# Fitting a nanobody to the UPF0102 protein DBY08_01315

A phenylalanine, set in a strand next to a helix, is the most distinctive residue of this site on DBY08_01315, a UPF0102 protein from Eubacteriales. The binder is a nanobody. Every structure and outcome here is a computed prediction, and none comes from an experiment.

Target: MADKKNLGNAGEKLAEEVLKAKGYFIIKRNYSCPYGEVDIIAVKNKVISFVEVKTRTSSHYGSPAEAVDLKKQRHIKNTAKYFLSRYKREYEAVEFHIIEILANHITGLEL

Starting nanobody: EVQLVESGGGVVQPGGSLRLSCVASRISFSISVMAWYRQTPGNQRDWLATIDILDNTKYADSVKGRFTVSRDNAKNTVYLQMNSLRPEDTALYYCRDYLYGYWGQGTLVTVSS

Numbering runs sequentially along each chain, with no antibody scheme. The phenylalanine is target F96, in the strand from A93 to I98. The neighbouring helix carries Q73, I76, K77 and K81, and P64, A65 and V68 lie earlier in the chain. Each mutant changes the nanobody and is compared with the running best, initially the starting design.

## 1. D52L

In CDR2, D52 rests against target A93 and V94 and hydrogen-bonds to the V94 backbone. With leucine here, the nanobody is predicted to bind much more weakly, and no reliable complex emerges. Leucine's side chain cannot hydrogen-bond, so it probably leaves that backbone without a partner.

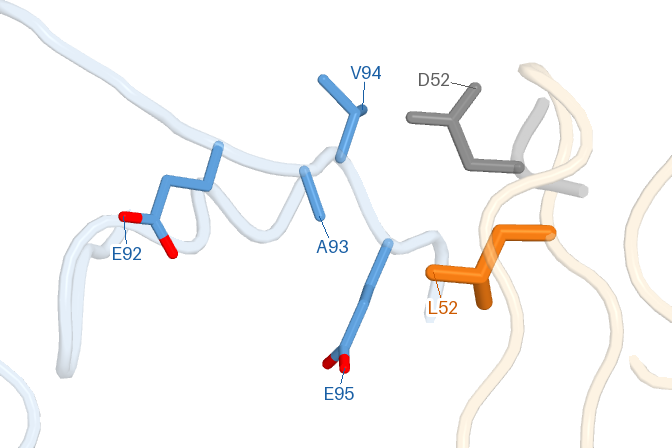
D52L is shown near target E92, A93, V94 and E95, with the old side chain gray, the new one orange and target residues blue. Here and below, any dashes link polar atoms that lie close in one sampled model; some don't hold up in repeat predictions, and the text doesn't count them.

## 2. S28P and S30G

Both of these CDR1 serines hydrogen-bond to target Q73. The double mutant is predicted to bind better and becomes the running best. P28 lies against target V68 and Q73, while G30 bonds to Q73 through its backbone. Proline may add nonpolar contact and stiffen the loop, and glycine may ease a turn, but this mutant cannot separate their effects.

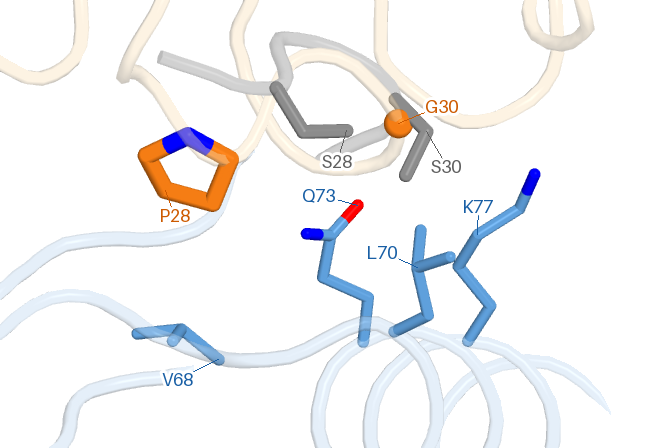
S28P and S30G are shown with target V68, L70, Q73 and K77.

## 3. I53F

I53, in CDR2, touches target V94. Phenylalanine leaves predicted binding about the same, so isoleucine stays. The ring reaches further, adding target K77, A80, E95 and F96. Binder L54 gains contact with K77 and binder N56 with A93, but binder I31 loses K77. The gains and losses may cancel.

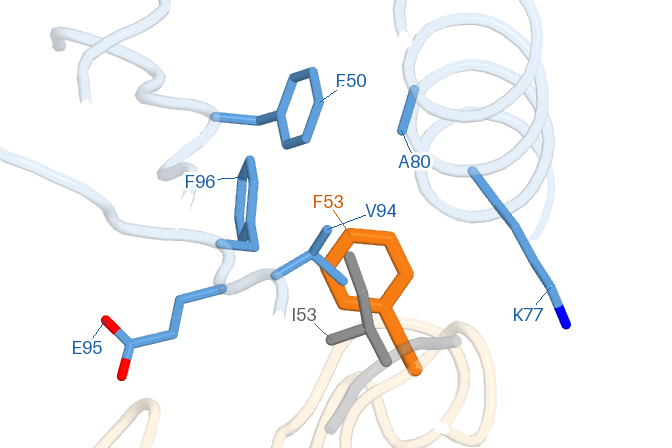
I53F is shown among target F50, K77, A80, V94, E95 and F96.

## 4. D52K

Lysine replaces the aspartate that touches target A93 and bonds to the V94 backbone. Predicted binding is far worse, with no dependable placement on the target. Lysine is long and positive and cannot accept a hydrogen bond, so it likely fails to stand in for the short carboxylate.

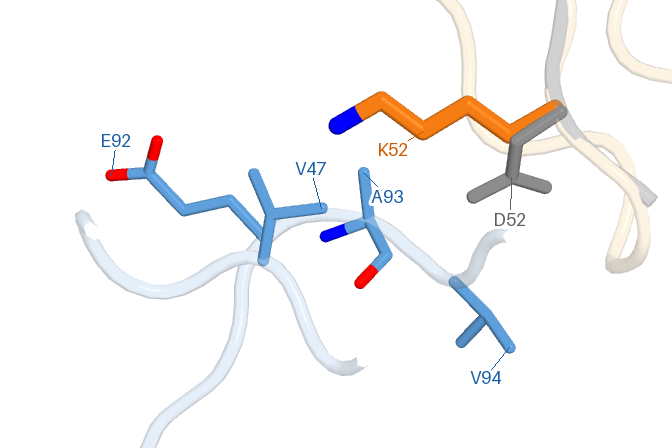
D52K, overlaid on the earlier design's pose, is shown beside target V47, E92, A93 and V94.

## 5. D52Y and Y100K

D52 holds the target's V94 backbone, and Y100, in CDR3, leans on target A65. This pair is predicted to bind much more weakly, and its position on the target is uncertain. Losing the aspartate could be enough, given the earlier mutants at 52, so the effect of K100 remains unknown.

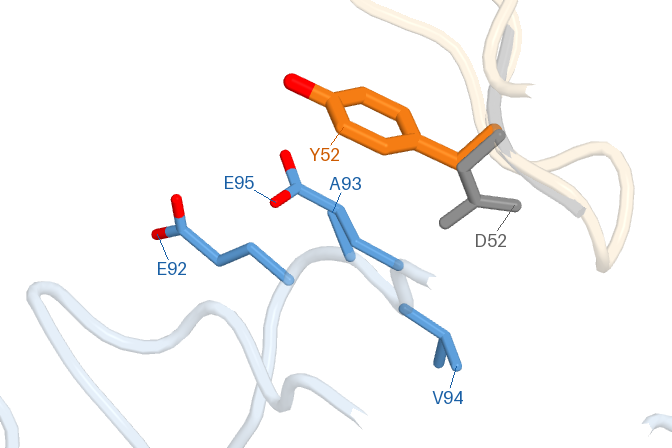
D52Y is laid onto the earlier design's pose near target E92, A93, V94 and E95.

## 6. G30K and N56Q

The backbone of G30 bonds to target Q73, while N56 in CDR2 only grazes target E92, A93 and V94. Together the mutations are predicted to bind far worse, yielding no trustworthy complex. Lysine might disturb a loop shape that glycine allows, although Q56 could share the blame.

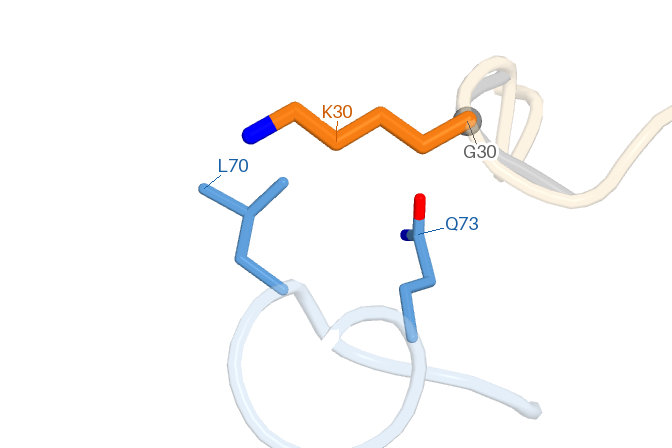
G30K is shown next to target L70 and Q73.

## 7. I31V

I31 of CDR1 nestles among target V68, Q73, I76, K77 and F96. The valine mutant is predicted to bind more tightly and takes over as the running best. V31 keeps Q73, I76 and F96 but gives up V68 and K77. One carbon smaller, it perhaps fits between helix and strand with less crowding.

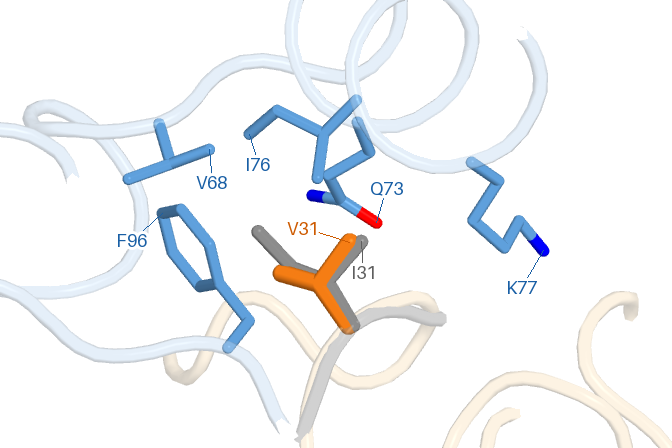
I31V is shown among target V68, Q73, I76, K77 and F96.

## 8. N56K

N56 brushes the target from Y91 to V94. Lysine is predicted to bind about equally well and is not kept. K56 settles against target E92, while binder I53 picks up E95 and binder L54 picks up K77. The opposite charges of K56 and E92 look promising, but no salt bridge appears, and surrounding water may weaken their attraction.

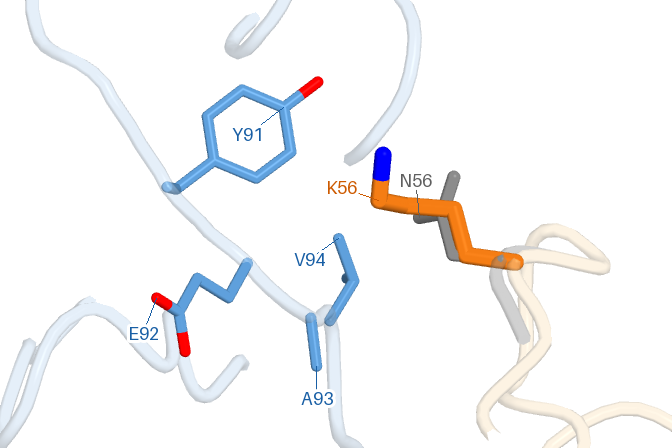
N56K is shown alongside target Y91, E92, A93 and V94.

## 9. F29H

F29, in CDR1, makes only glancing contact with target Q73. With histidine, the design is predicted to bind much more weakly. H29 skims Q73 just as lightly, and binder V31 gains K77. However, binder V2 loses target P64, and binder R26 loses its backbone hydrogen bond to A65. The phenyl ring may support CDR1 from within, a job that a smaller, polar ring would do poorly.

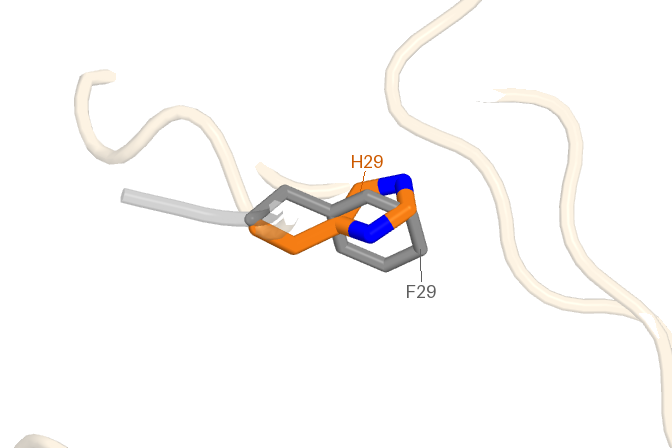
F29H is shown with no target residue close enough to draw.

## 10. R26W and V31I

R26 of CDR1 bonds backbone to backbone with target A65, and V31 touches Q73, I76 and F96. The combination is predicted to bind worse and is dropped. W26 merely grazes P64 and A65, without the hydrogen bond. I31 regains V68 and K77, and binder Y100 reaches target I98. Isoleucine has already fared worse than valine, so the tryptophan's share is unclear.

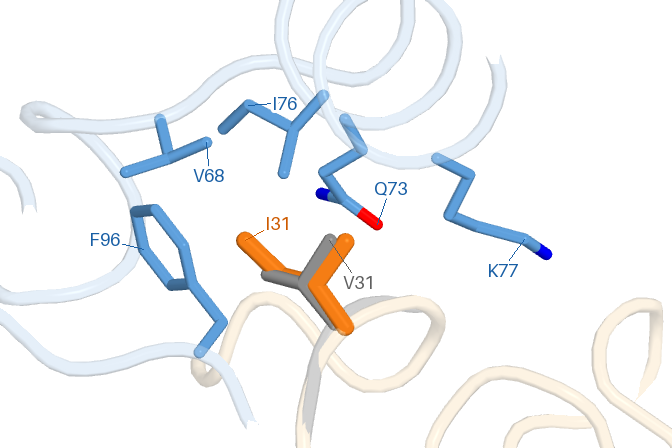
V31I is shown with target V68, Q73, I76, K77 and F96.

## 11. P28S

P28 now sits against target P64, V68 and Q73. Restoring serine gives much weaker predicted binding. S28 bonds to Q73 through both backbone and side chain, and binder I53 gains a backbone bond with V94. Yet binder V2 and Y100 leave P64, and the bond from R26 to A65 disappears. This reversal isolates the proline, whose rigid, nonpolar ring seems worth more than the added hydrogen bonds.

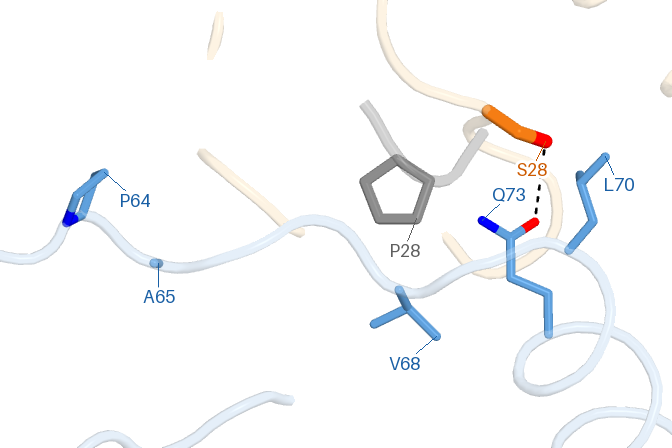
P28S is shown near target P64, A65, V68, L70 and Q73.

## 12. V31M and L99W

V31 meets target Q73, I76 and F96, while L99 in CDR3 lies along F96, H97 and I98. Enlarging both produces a mutant predicted to bind more weakly. M31 adds K77, and W99 loses H97. Binder G30 and L54 also gain K77, and I53 gains E95, but V2, R26 and P28 lose their respective contacts with target P64, A65 and V68. Extra bulk from either mutation may tilt the nanobody away from that patch.

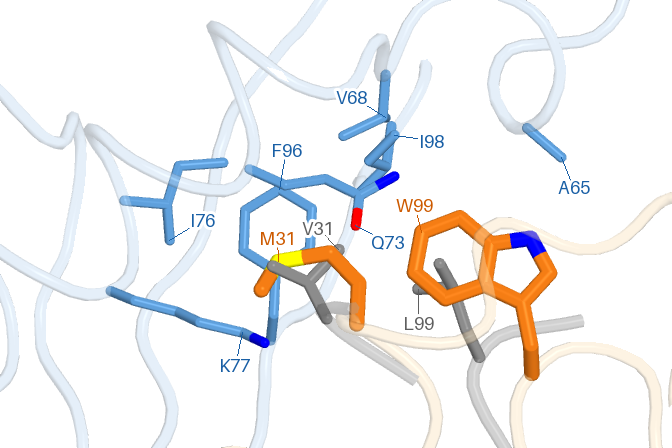
V31M and L99W are shown with target A65, V68, Q73, I76, K77, F96 and I98.

## 13. V33T

V33, in CDR1, rests on target E95. Threonine is predicted to bind better, making this the running best. T33 only brushes V94 and E95, but a salt bridge appears between binder K58 and target E92. Threonine has valine's shape with a hydroxyl replacing a methyl, which may suit the charged neighbourhood. The benefit could also be indirect, through the salt bridge.

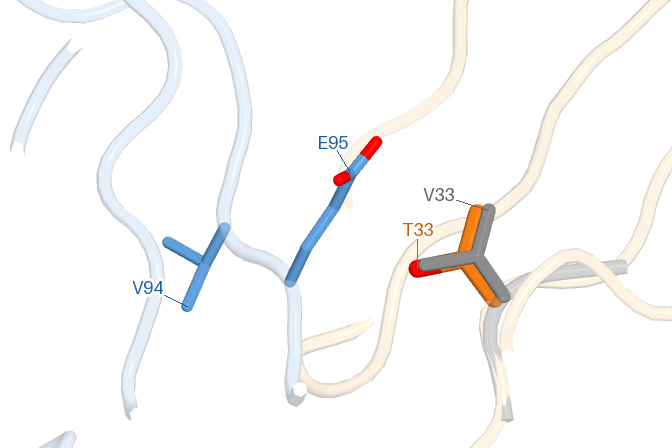
V33T is shown beside target V94 and E95.

## 14. P28V and D52E

P28 contacts target V68 and Q73, and D52 touches V94 and bonds to its backbone. Although both replacements look mild, the mutant is predicted to bind far worse and finds no convincing pose. Valine lacks proline's backbone constraint, and glutamate carries the charge one carbon further out. Either could be responsible.

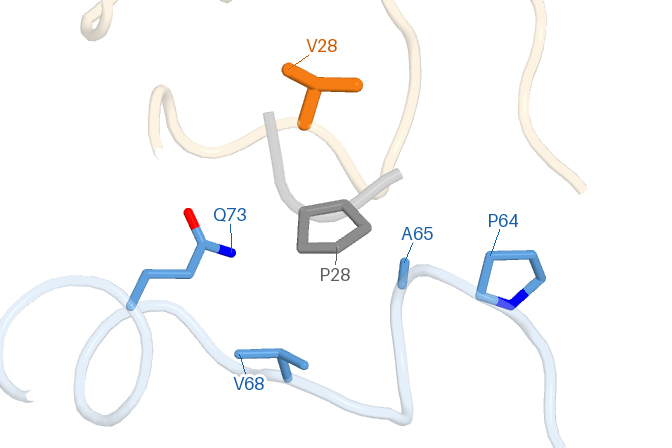
P28V, superimposed on the earlier design's pose, is shown near target P64, A65, V68 and Q73.

## 15. N56K

With T33 in place, N56 lightly contacts target Y91, E92 and V94. Lysine again makes no clear difference to predicted binding, and asparagine stays. K56 lies against E92 as before, suggesting that this contact adds little in either background.

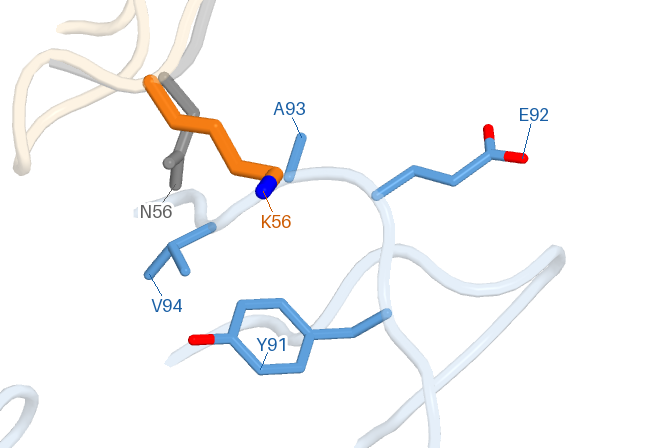
N56K is shown in the T33 background with target Y91, E92, A93 and V94.

## 16. K58R

K58, in CDR2, forms the salt bridge with target E92. Arginine is predicted to bind about as tightly, and the running best is unchanged. R58 just skims target V47, E92 and A93, without the bridge. That ion pair therefore seems dispensable, at least while the positive charge remains, and probably does not explain the gain from T33 alone.

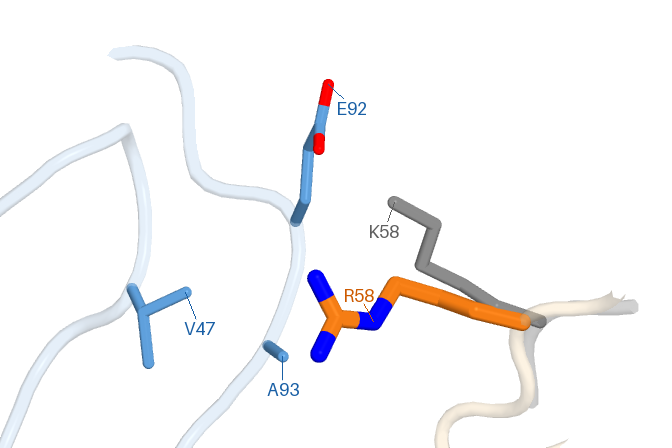
K58R is shown near target V47, E92 and A93.

## 17. L54F

L54 of CDR2 sits between target K81 and V94. Phenylalanine here is predicted to bind much worse. The ring adds A80 and L84, while binder T33 gains a bond to the V94 backbone and firmer contact with E95. These contacts do not explain the loss, though a rigid ring might strain the fit against the helix.

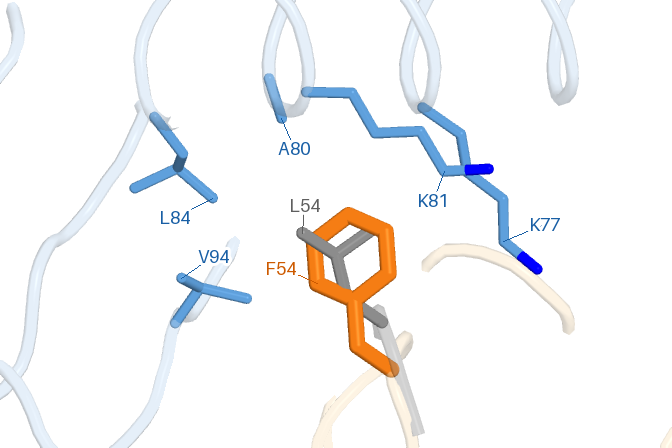
L54F is shown among target K77, A80, K81, L84 and V94.

## 18. T57P

T57, in CDR2, has no lasting contact with the target. Predicted binding is essentially unchanged with proline, so threonine is retained. P57 also stays clear of the target, and the backbone apparently tolerates it.

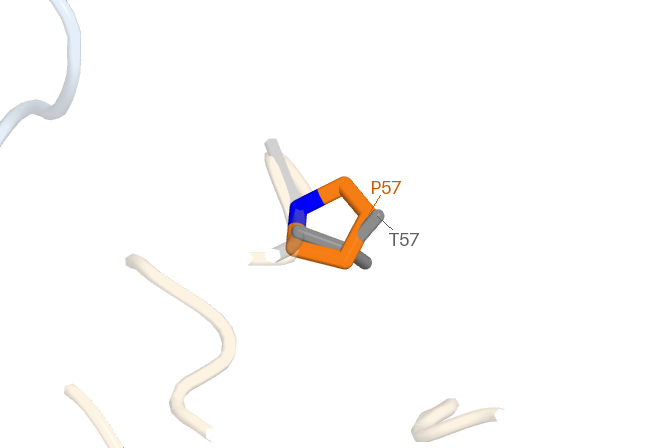
T57P is shown with no target residue near enough to appear.

## 19. F29Y

F29 makes only light contact with target Q73. The tyrosine mutant is predicted to bind more weakly and is set aside. Y29 grazes Q73 in the same way, so target contacts offer no explanation. As with histidine, a polar group may be unwelcome where the ring supports the loop.

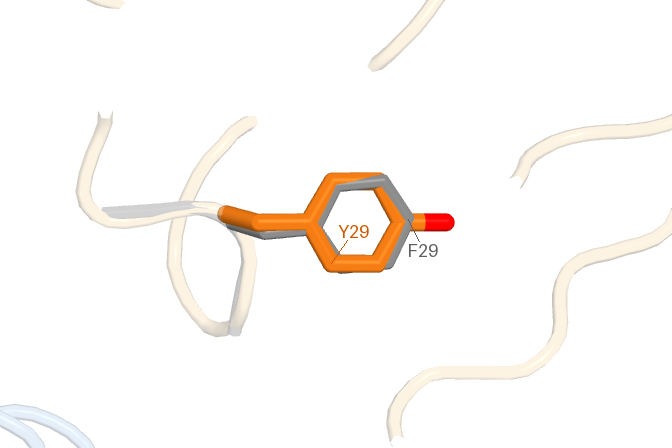
F29Y is shown without target residues, as none lies close enough.

## What this target wants from a binder

The best design overall is mutant 13, carrying S28P, S30G, I31V and V33T. It is predicted to bind far more tightly than the starting nanobody, though its modelled interface is only moderately certain.

Final nanobody: EVQLVESGGGVVQPGGSLRLSCVASRIPFGVSTMAWYRQTPGNQRDWLATIDILDNTKYADSVKGRFTVSRDNAKNTVYLQMNSLRPEDTALYYCRDYLYGYWGQGTLVTVSS

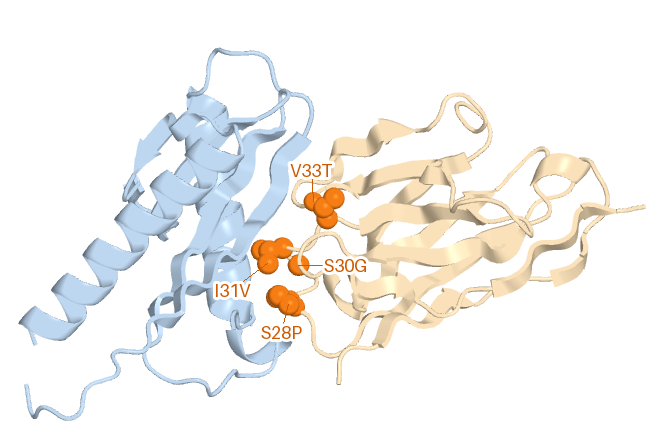
The whole final complex shows the target in pale blue, the binder in pale orange and the side chains that differ from the start as orange spheres.

Along the target's strand, the predictions favor aspartate at binder position 52, bonded to the V94 backbone. Aliphatic I53 and L54 flank V94, L99 covers F96 to I98, and a small polar threonine suits position 33, near E95.

On the helical side, they favor a compact valine at 31 against target Q73, I76 and F96, and proline at 28 against V68 and Q73. G30 bonds to Q73 through its backbone, though its benefit is never isolated. Phenylalanine is preferred at 29, probably to support the loop. Binder V2 and Y100 meet target P64, and R26 bonds to A65, contacts that several weaker mutants partly or wholly lose.

The predictions argue against replacing D52 or P28, placing polar rings at 29, and adding bulk at 31 or 54. Positions 53 and 56 to 58 tolerate some changes without gain. At this site, a larger side chain or an extra contact is a poor guide to tighter predicted binding.